FliJ, a flagellar protein from Desulfobacterales, poses a problem of mixed chemistry. The helical site considered here sets leucine, isoleucine and methionine among arginines and lysines, so a binder must cover greasy surface while accommodating positive charge.

The target sequence is: MKPFTFRLDKILDYRGYLMKRAQIDLSVARNECKRIEEEIEKLSQKKVATAAECIDEGIKGIDVARYQIYKAFLHGLDEGLENAHAGLIEGEKQVLAQKAVLKKKSIKKKALEMLKEMQHKKHKETSIREEQKTLDEIVLIGREAKR

The starting design, an 87-residue minibinder, is: SRRERYLRMLRRVAREYKRAKRQGISDEEFARRVGEQYRGAKRYVRVMLALLLVLFEDANDDQIEEAIRILADRFVDLDEEYERRRR

Predicted starting complex, target first:
């Protein structure tokens, strides 16, 4: 059986590298979204706890100065949450963009893999045909020898 | 021969791509034009043209010609399969 050679292997390997780079870029974008989601959860938990403290102090007779401190702190948390949510929206756009890049690189690699498989299948068919011709000649020689 | 007819078709598409690229036509728009031009072709021909178009971006002339020869051989095999199925 003759060895199979695919003359486009070099560009196939390069497209594999580009696809791997795109996978890494997508992972980086996803991790940034995860970091922001964790920050939102952290700020949300702090807001709930601070609001509960404010209510509890109100039952005990909170003064105006202390109420203003709670109000300022809760406002700061709301600003932090607004900024984090805006950042998450931009991060999600980046994830979608990187998914599209990865899809394009994957399709380009896949196209060459399909060409390679087509040629490999044709190569196997040719090799099987040549082996059968060789076997047929061996059988014919064997018949003549017995005569 | 069928193979030679397919080779001529594929080489024409490759030449049209190079011209379209020099004219600033996007790959997406060129793919749309090829899809429209070959709308009446058998499904496997349209699929294989799509594979060739995907190759064009990073390939030199020798690589494109190698892909064209692979595709032409496959088209002949697919035509033979298609004709066997028609009885």
């Amino acid at each position: 059986m003759k060895p199979f050679t695919f003359r486009l292997d070099k560009i196939l390997d390069y497209r594999g590298y580009l696809m791997k780079r795109a996978q890494i870029d997508l992972s980086v974008a996803r991790n940034e979204c995860k970091r922001i989601e964790e920050e939102i959860e952290k700020l949300s938990q702090k807001k709930v706890a601070t609001a509960a403290e404010c209510i509890d102090e109100g039952i005990k007779g909170i003064d105006v100065a202390r109420y203003q401190i709670y109000k300022a702190f809760l406002h700061g948390l709301d600003e932090g949450l607004e900024n984090a949510h805006a950042g998450l929206i931009e991060g999600e756009k980046q994830v979608l963009a990187q998914k599209a890049v990865l899809k394009k690189k994957s399709i380009k690699k896949k196209a060459l893999e399909m060409l390679k498989e087509m040629q490999h299948k044709k190569h196997k068919e040719t090799s099987i045909r040549e082996e059968q011709k060789t076997l047929d000649e061996i059988v014919l020689i064997g018949r003549e020898a017995k005569r | 021969s069928r193979r030679e007819r397919y080779l001529r078709m594929l080489r024409r598409v490759a030449r049209e791509y190079k011209r379209a690229k020099r004219q600033g036509i996007s790959d997406e728009e060129f793919a749309r034009r090829v899809g429209e031009q070959y709308r009446g072709a058998k499904r496997y021909v349209r699929v294989m043209l799509a594979l060739l178009l995907v190759l064009f971006e990073d390939a030199n002339d020798d690589q494109i010609e190698e892909a064209i020869r692979i595709l032409a051989d496959r088209f002949v095999d697919l035509d033979e399969e298609y004709e066997r199925r028609r009885r």

All structures and binding effects here are computed, and none is measured. Each variant is made from the baseline, the best design so far. Residues belong to the binder unless marked as the target's.

Q: What happens with A59G and D77E?

A: The pair is predicted to impair binding. In the baseline, loop residue A59 grazes target I11, while D77 on helix 4 forms a salt bridge with target K122 near target E125. The variant cannot be placed reliably, and neither substitution can be singled out.

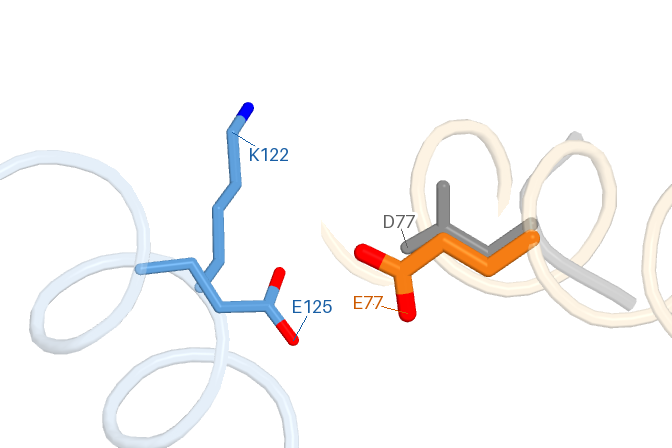
D77E is shown with the old side chain gray, the new one orange, and target K122 and E125 blue. Here and below, any dashes link polar atoms that lie close in one sampled model; only those that persist from model to model count as bonds in the text.

Q: How does L71Y fare?

A: It is predicted to diminish binding. L71 on helix 4 rests against target L115. No dependable complex emerges with tyrosine, whose larger ring and polar hydroxyl may fit this leucine contact poorly.

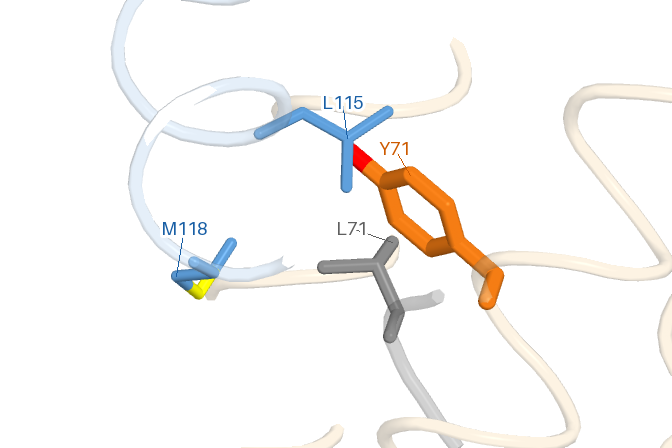
L71Y is shown with target L115 and M118.

Q: What about L55I with I70W?

A: Together they are predicted to impair binding. L55 on helix 3 touches target L112 and makes a backbone hydrogen bond to target R15, while I70 on helix 4 meets target L115 and Q119. Tryptophan's bulk could be responsible, but the variant's placement is uncertain and the effects are not separated.

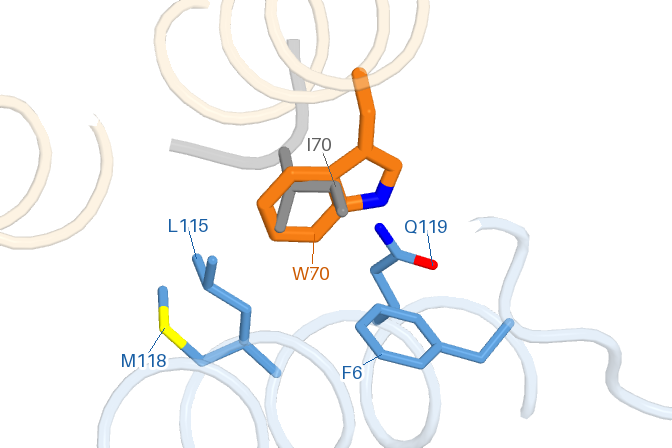
I70W is shown with target F6, L115, M118 and Q119.

Q: What do E66K and A67V do?

A: They are predicted to diminish binding sharply, leaving no credible bound arrangement. On helix 4, E66 forms a salt bridge with target R7 and a hydrogen bond to target Q119, and A67 skims target L8 and L115. Lysine may repel the arginine, and valine may add crowding.

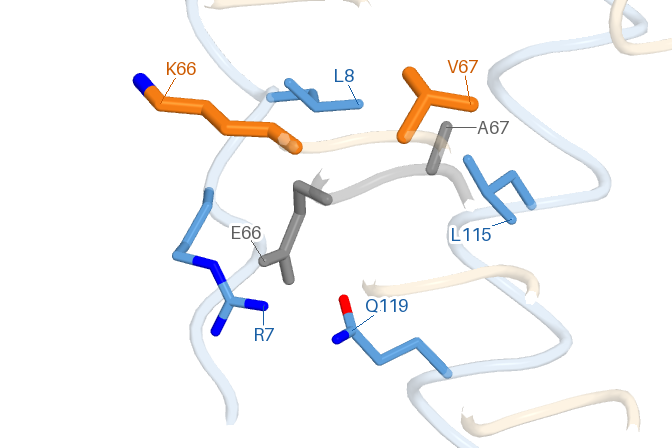
E66K and A67V are shown with target R7, L8, L115 and Q119.

Q: How do L55Y and E57D compare with the baseline?

A: This combination is predicted to impair binding. It alters both the leucine against target L112 and the helix 3 glutamate paired with target K108. The shorter aspartate might reach that lysine less easily, though the new contacts are unresolved.

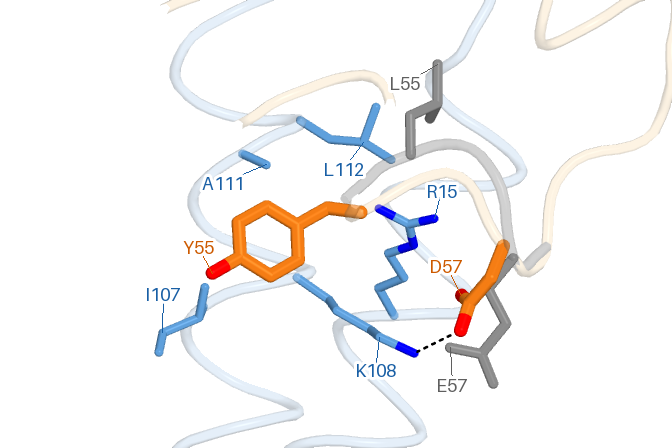
L55Y and E57D are shown with target R15, I107, K108, A111 and L112.

Q: And L55Y alone?

A: It too is predicted to diminish binding, so the loss does not require E57D. No reliable placement results, which suggests that the space beside target L112 and R15 does not suit a large aromatic ring.

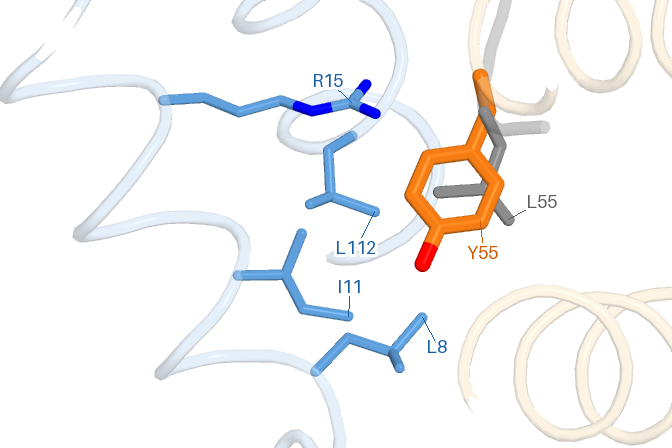
L55Y is shown with target L8, I11, R15 and L112.

Q: What follows from L55G and D77L?

A: Binding is predicted to be impaired, and the bound geometry is unclear. Glycine removes the side chain that meets target L112 and can loosen a helix, while leucine cannot form D77's salt bridge with target K122. Either could contribute.

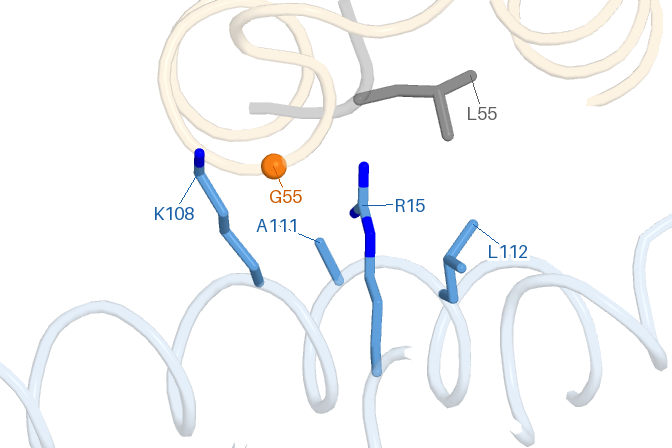
L55G is shown with target R15, K108, A111 and L112.

Q: What happens with L51I and D58L?

A: The pair is predicted to improve binding, and both substitutions enter the baseline. On helix 3, I51 keeps leucine's contacts with target A111 and M114. Position 58 trades its salt bridge with target R15 for packing against target R15, K108 and L112, and A67 settles onto target L115. Arginine and lysine have long hydrocarbon stems, so a leucine can plausibly gain by covering them, although its contribution is not isolated.

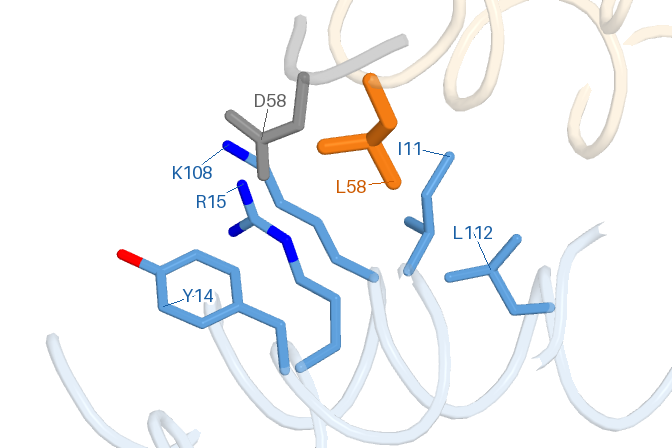
D58L is shown with target I11, Y14, R15, K108 and L112.

Q: How does R74L fare?

A: It is predicted to impair binding severely. R74 on helix 4 lies against target M118, close to the like charge of target K121. Leucine would seem to relieve repulsion, yet it yields no trustworthy complex. The contacts do not explain this loss.

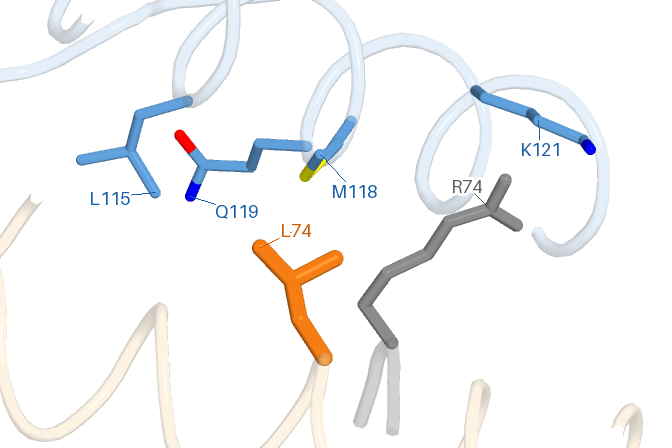
R74L is shown with target L115, M118, Q119 and K121.

Q: What about A41R with V54T?

A: These are predicted to diminish binding. Loop position 41 has no persistent target contact either way. On helix 3, T54 touches target K108 and A111 as valine does, so the cost may come from putting a hydroxyl into a nonpolar contact, or indirectly from R41.

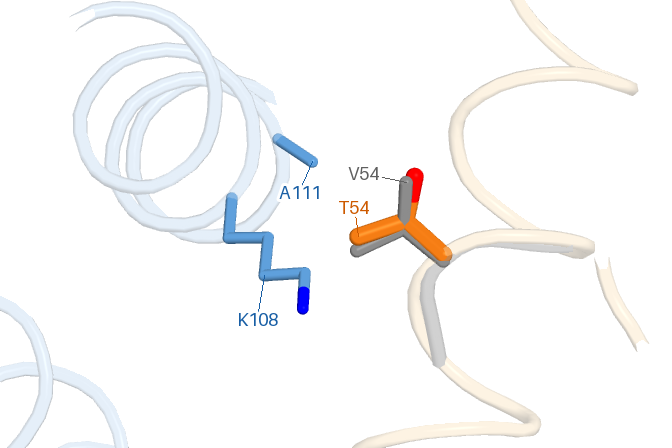
V54T is shown with target K108 and A111.

Q: What does D77N do?

A: It is predicted to impair binding. In this baseline, D77 sits near the like-charged target E125. Asparagine removes that charge and makes no lasting contact, while L55 gains packing against target L115. These changes leave the result unexplained.

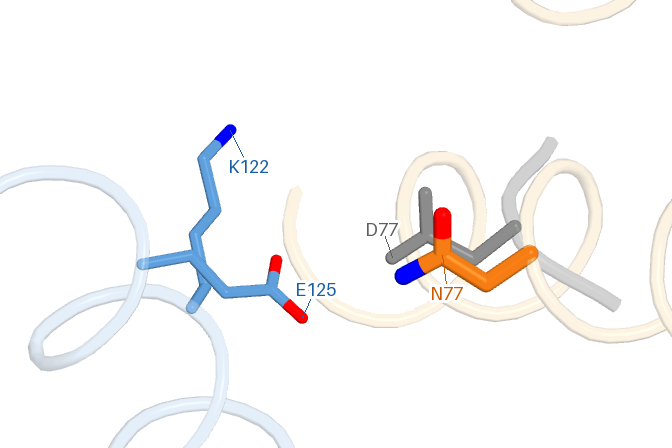
D77N is shown with target K122 and E125.

Q: How do I51W and I70T compare with the baseline?

A: They are predicted to diminish binding, and the binder sits differently. W51 reaches target I107 and K110 as well as target A111 and M114. However, I70 covers target L115, M118 and Q119, whereas T70 only brushes the methionine. The lost packing may outweigh the ring's wider reach.

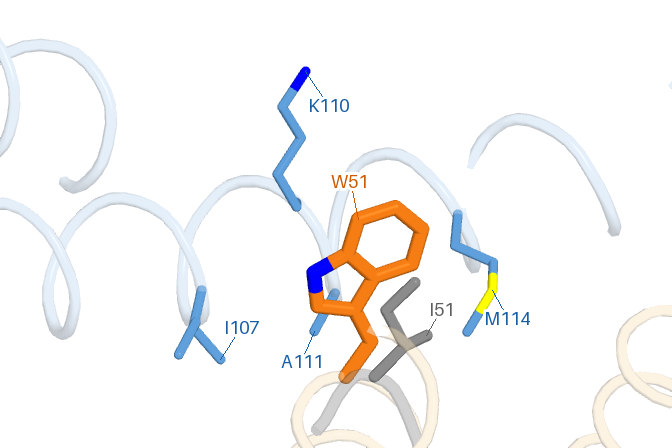
I51W is shown with target I107, K110, A111 and M114, with the old binder laid onto the new pose.

Q: What follows from V54Y and A67W?

A: Binding is predicted to be greatly diminished. V54 fits against target K108 and A111, and A67 against target L115. Large rings at these positions may hold the helices off the target, but there is no dependable structure to confirm it.

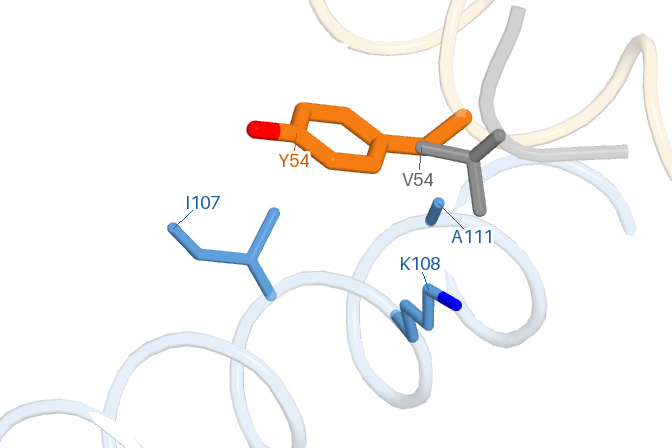
V54Y is shown with target I107, K108 and A111.

Q: What happens with L58D and I70E?

A: The pair is predicted to impair binding heavily, with no convincing placement. L58 lies against target R15, K108 and L112, and I70 against target L115, M118 and Q119. Both become carboxylates, which are costly to shield from water. Since the starting design accommodates D58, glutamate near target L115 and M118 is a plausible added burden.

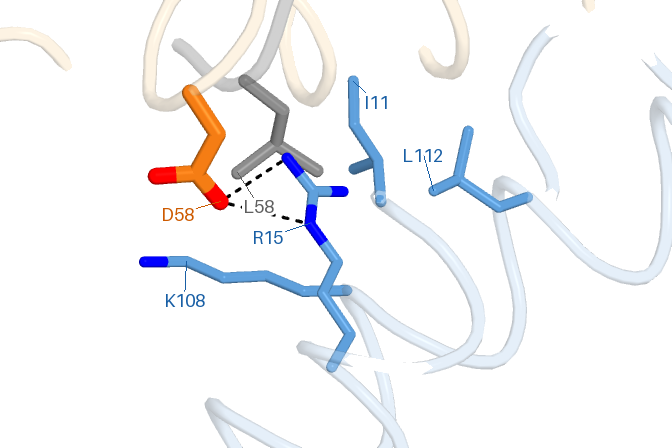
L58D is shown with target I11, R15, K108 and L112.

Q: What about E66D with F75L?

A: These are predicted to boost binding, and both are carried forward. The shorter D66 keeps the salt bridge with target R7 but gives up packing against it. Position 75 on helix 4 has no stable target contact before or after, and L55 shifts from target L112 to target L115. The contacts do not reveal which substitution helps.

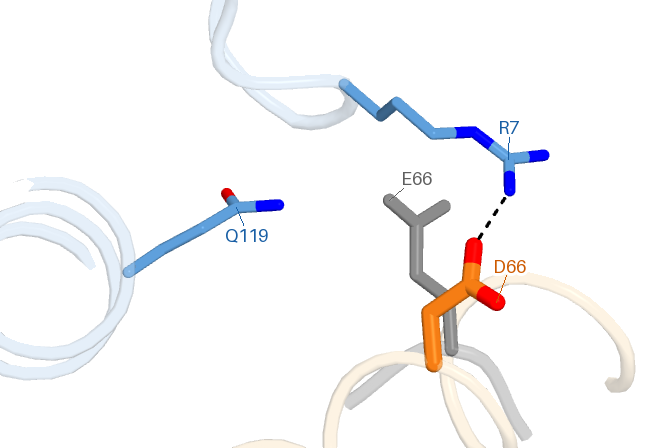
E66D is shown with target R7 and Q119.

Q: How does L55V fare?

A: It is predicted to boost binding greatly, and it joins the baseline. V55 meets target L8 in place of target L115. Around it, I51 picks up target L115, V54 reaches target L112, and E57 gains a salt bridge with target R15, although L58 leaves target L112. The smaller, still nonpolar side chain probably lets helix 3 seat more snugly.

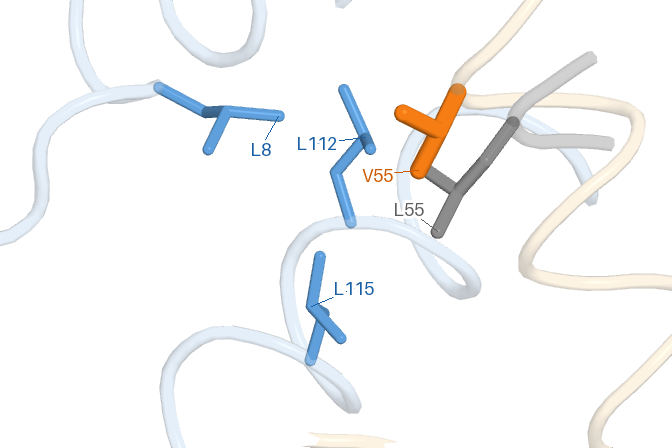
L55V is shown with target L8, L112 and L115.

Q: What do V54W and A59M do?

A: They are predicted to diminish binding. W54 keeps target A111, exchanges target K108 and L112 for target I107, and makes a backbone hydrogen bond to target R15. M59 presses on target L8, which alanine only grazes. Despite other gains, including a salt bridge from E28 to target K104, V55 loses target L8, E57 loses target R15, and L58 loses target I11. The added bulk seems to disturb the fit of helix 3.

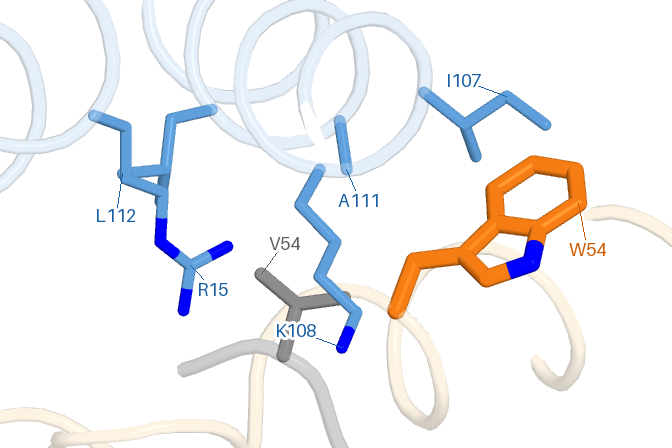
V54W is shown with target R15, I107, K108, A111 and L112.

The best design carries L51I, L55V, D58L, E66D and F75L, which together are predicted to improve binding greatly over the start, with a confidently modelled interface.

Its sequence is: SRRERYLRMLRRVAREYKRAKRQGISDEEFARRVGEQYRGAKRYVRVMLAILLVVFELANDDQIEDAIRILADRLVDLDEEYERRRR

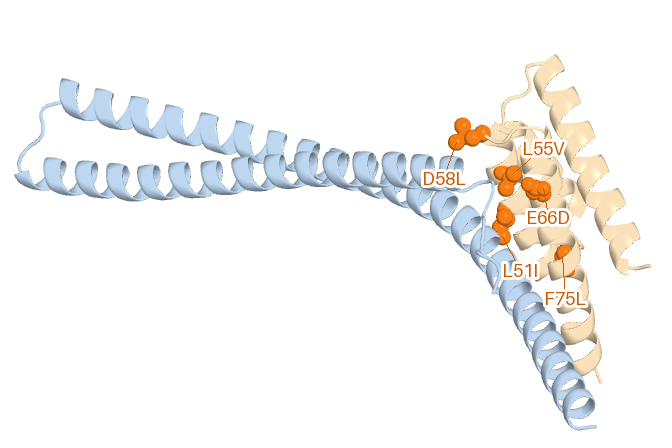
The whole complex is shown with the target pale blue, the binder pale orange, and side chains that differ from the start as orange spheres.

Against FliJ, the predictions favor an aliphatic face with acidic partners for nearby positive charges. On helix 3, this means compact I51 and V54 over target A111 and its neighbors, a small branched V55 against target L8, and a nonpolar L58 along target I11, Y14 and R15. On helix 4, the small A67 and hydrophobic I70 and L71 gather around target L115, while M48, I70, L71 and R74 cover target M118. E57 pairs with target R15 and K108, and D66 with target R7.

The predictions also favor keeping R74 over leucine and D77 over asparagine, and avoiding tyrosine at 55 or 71. On the less certain evidence of paired substitutions, they disfavor large rings at 51, 54, 67 or 70, polar side chains at 54 or 70, and positive charge at 66.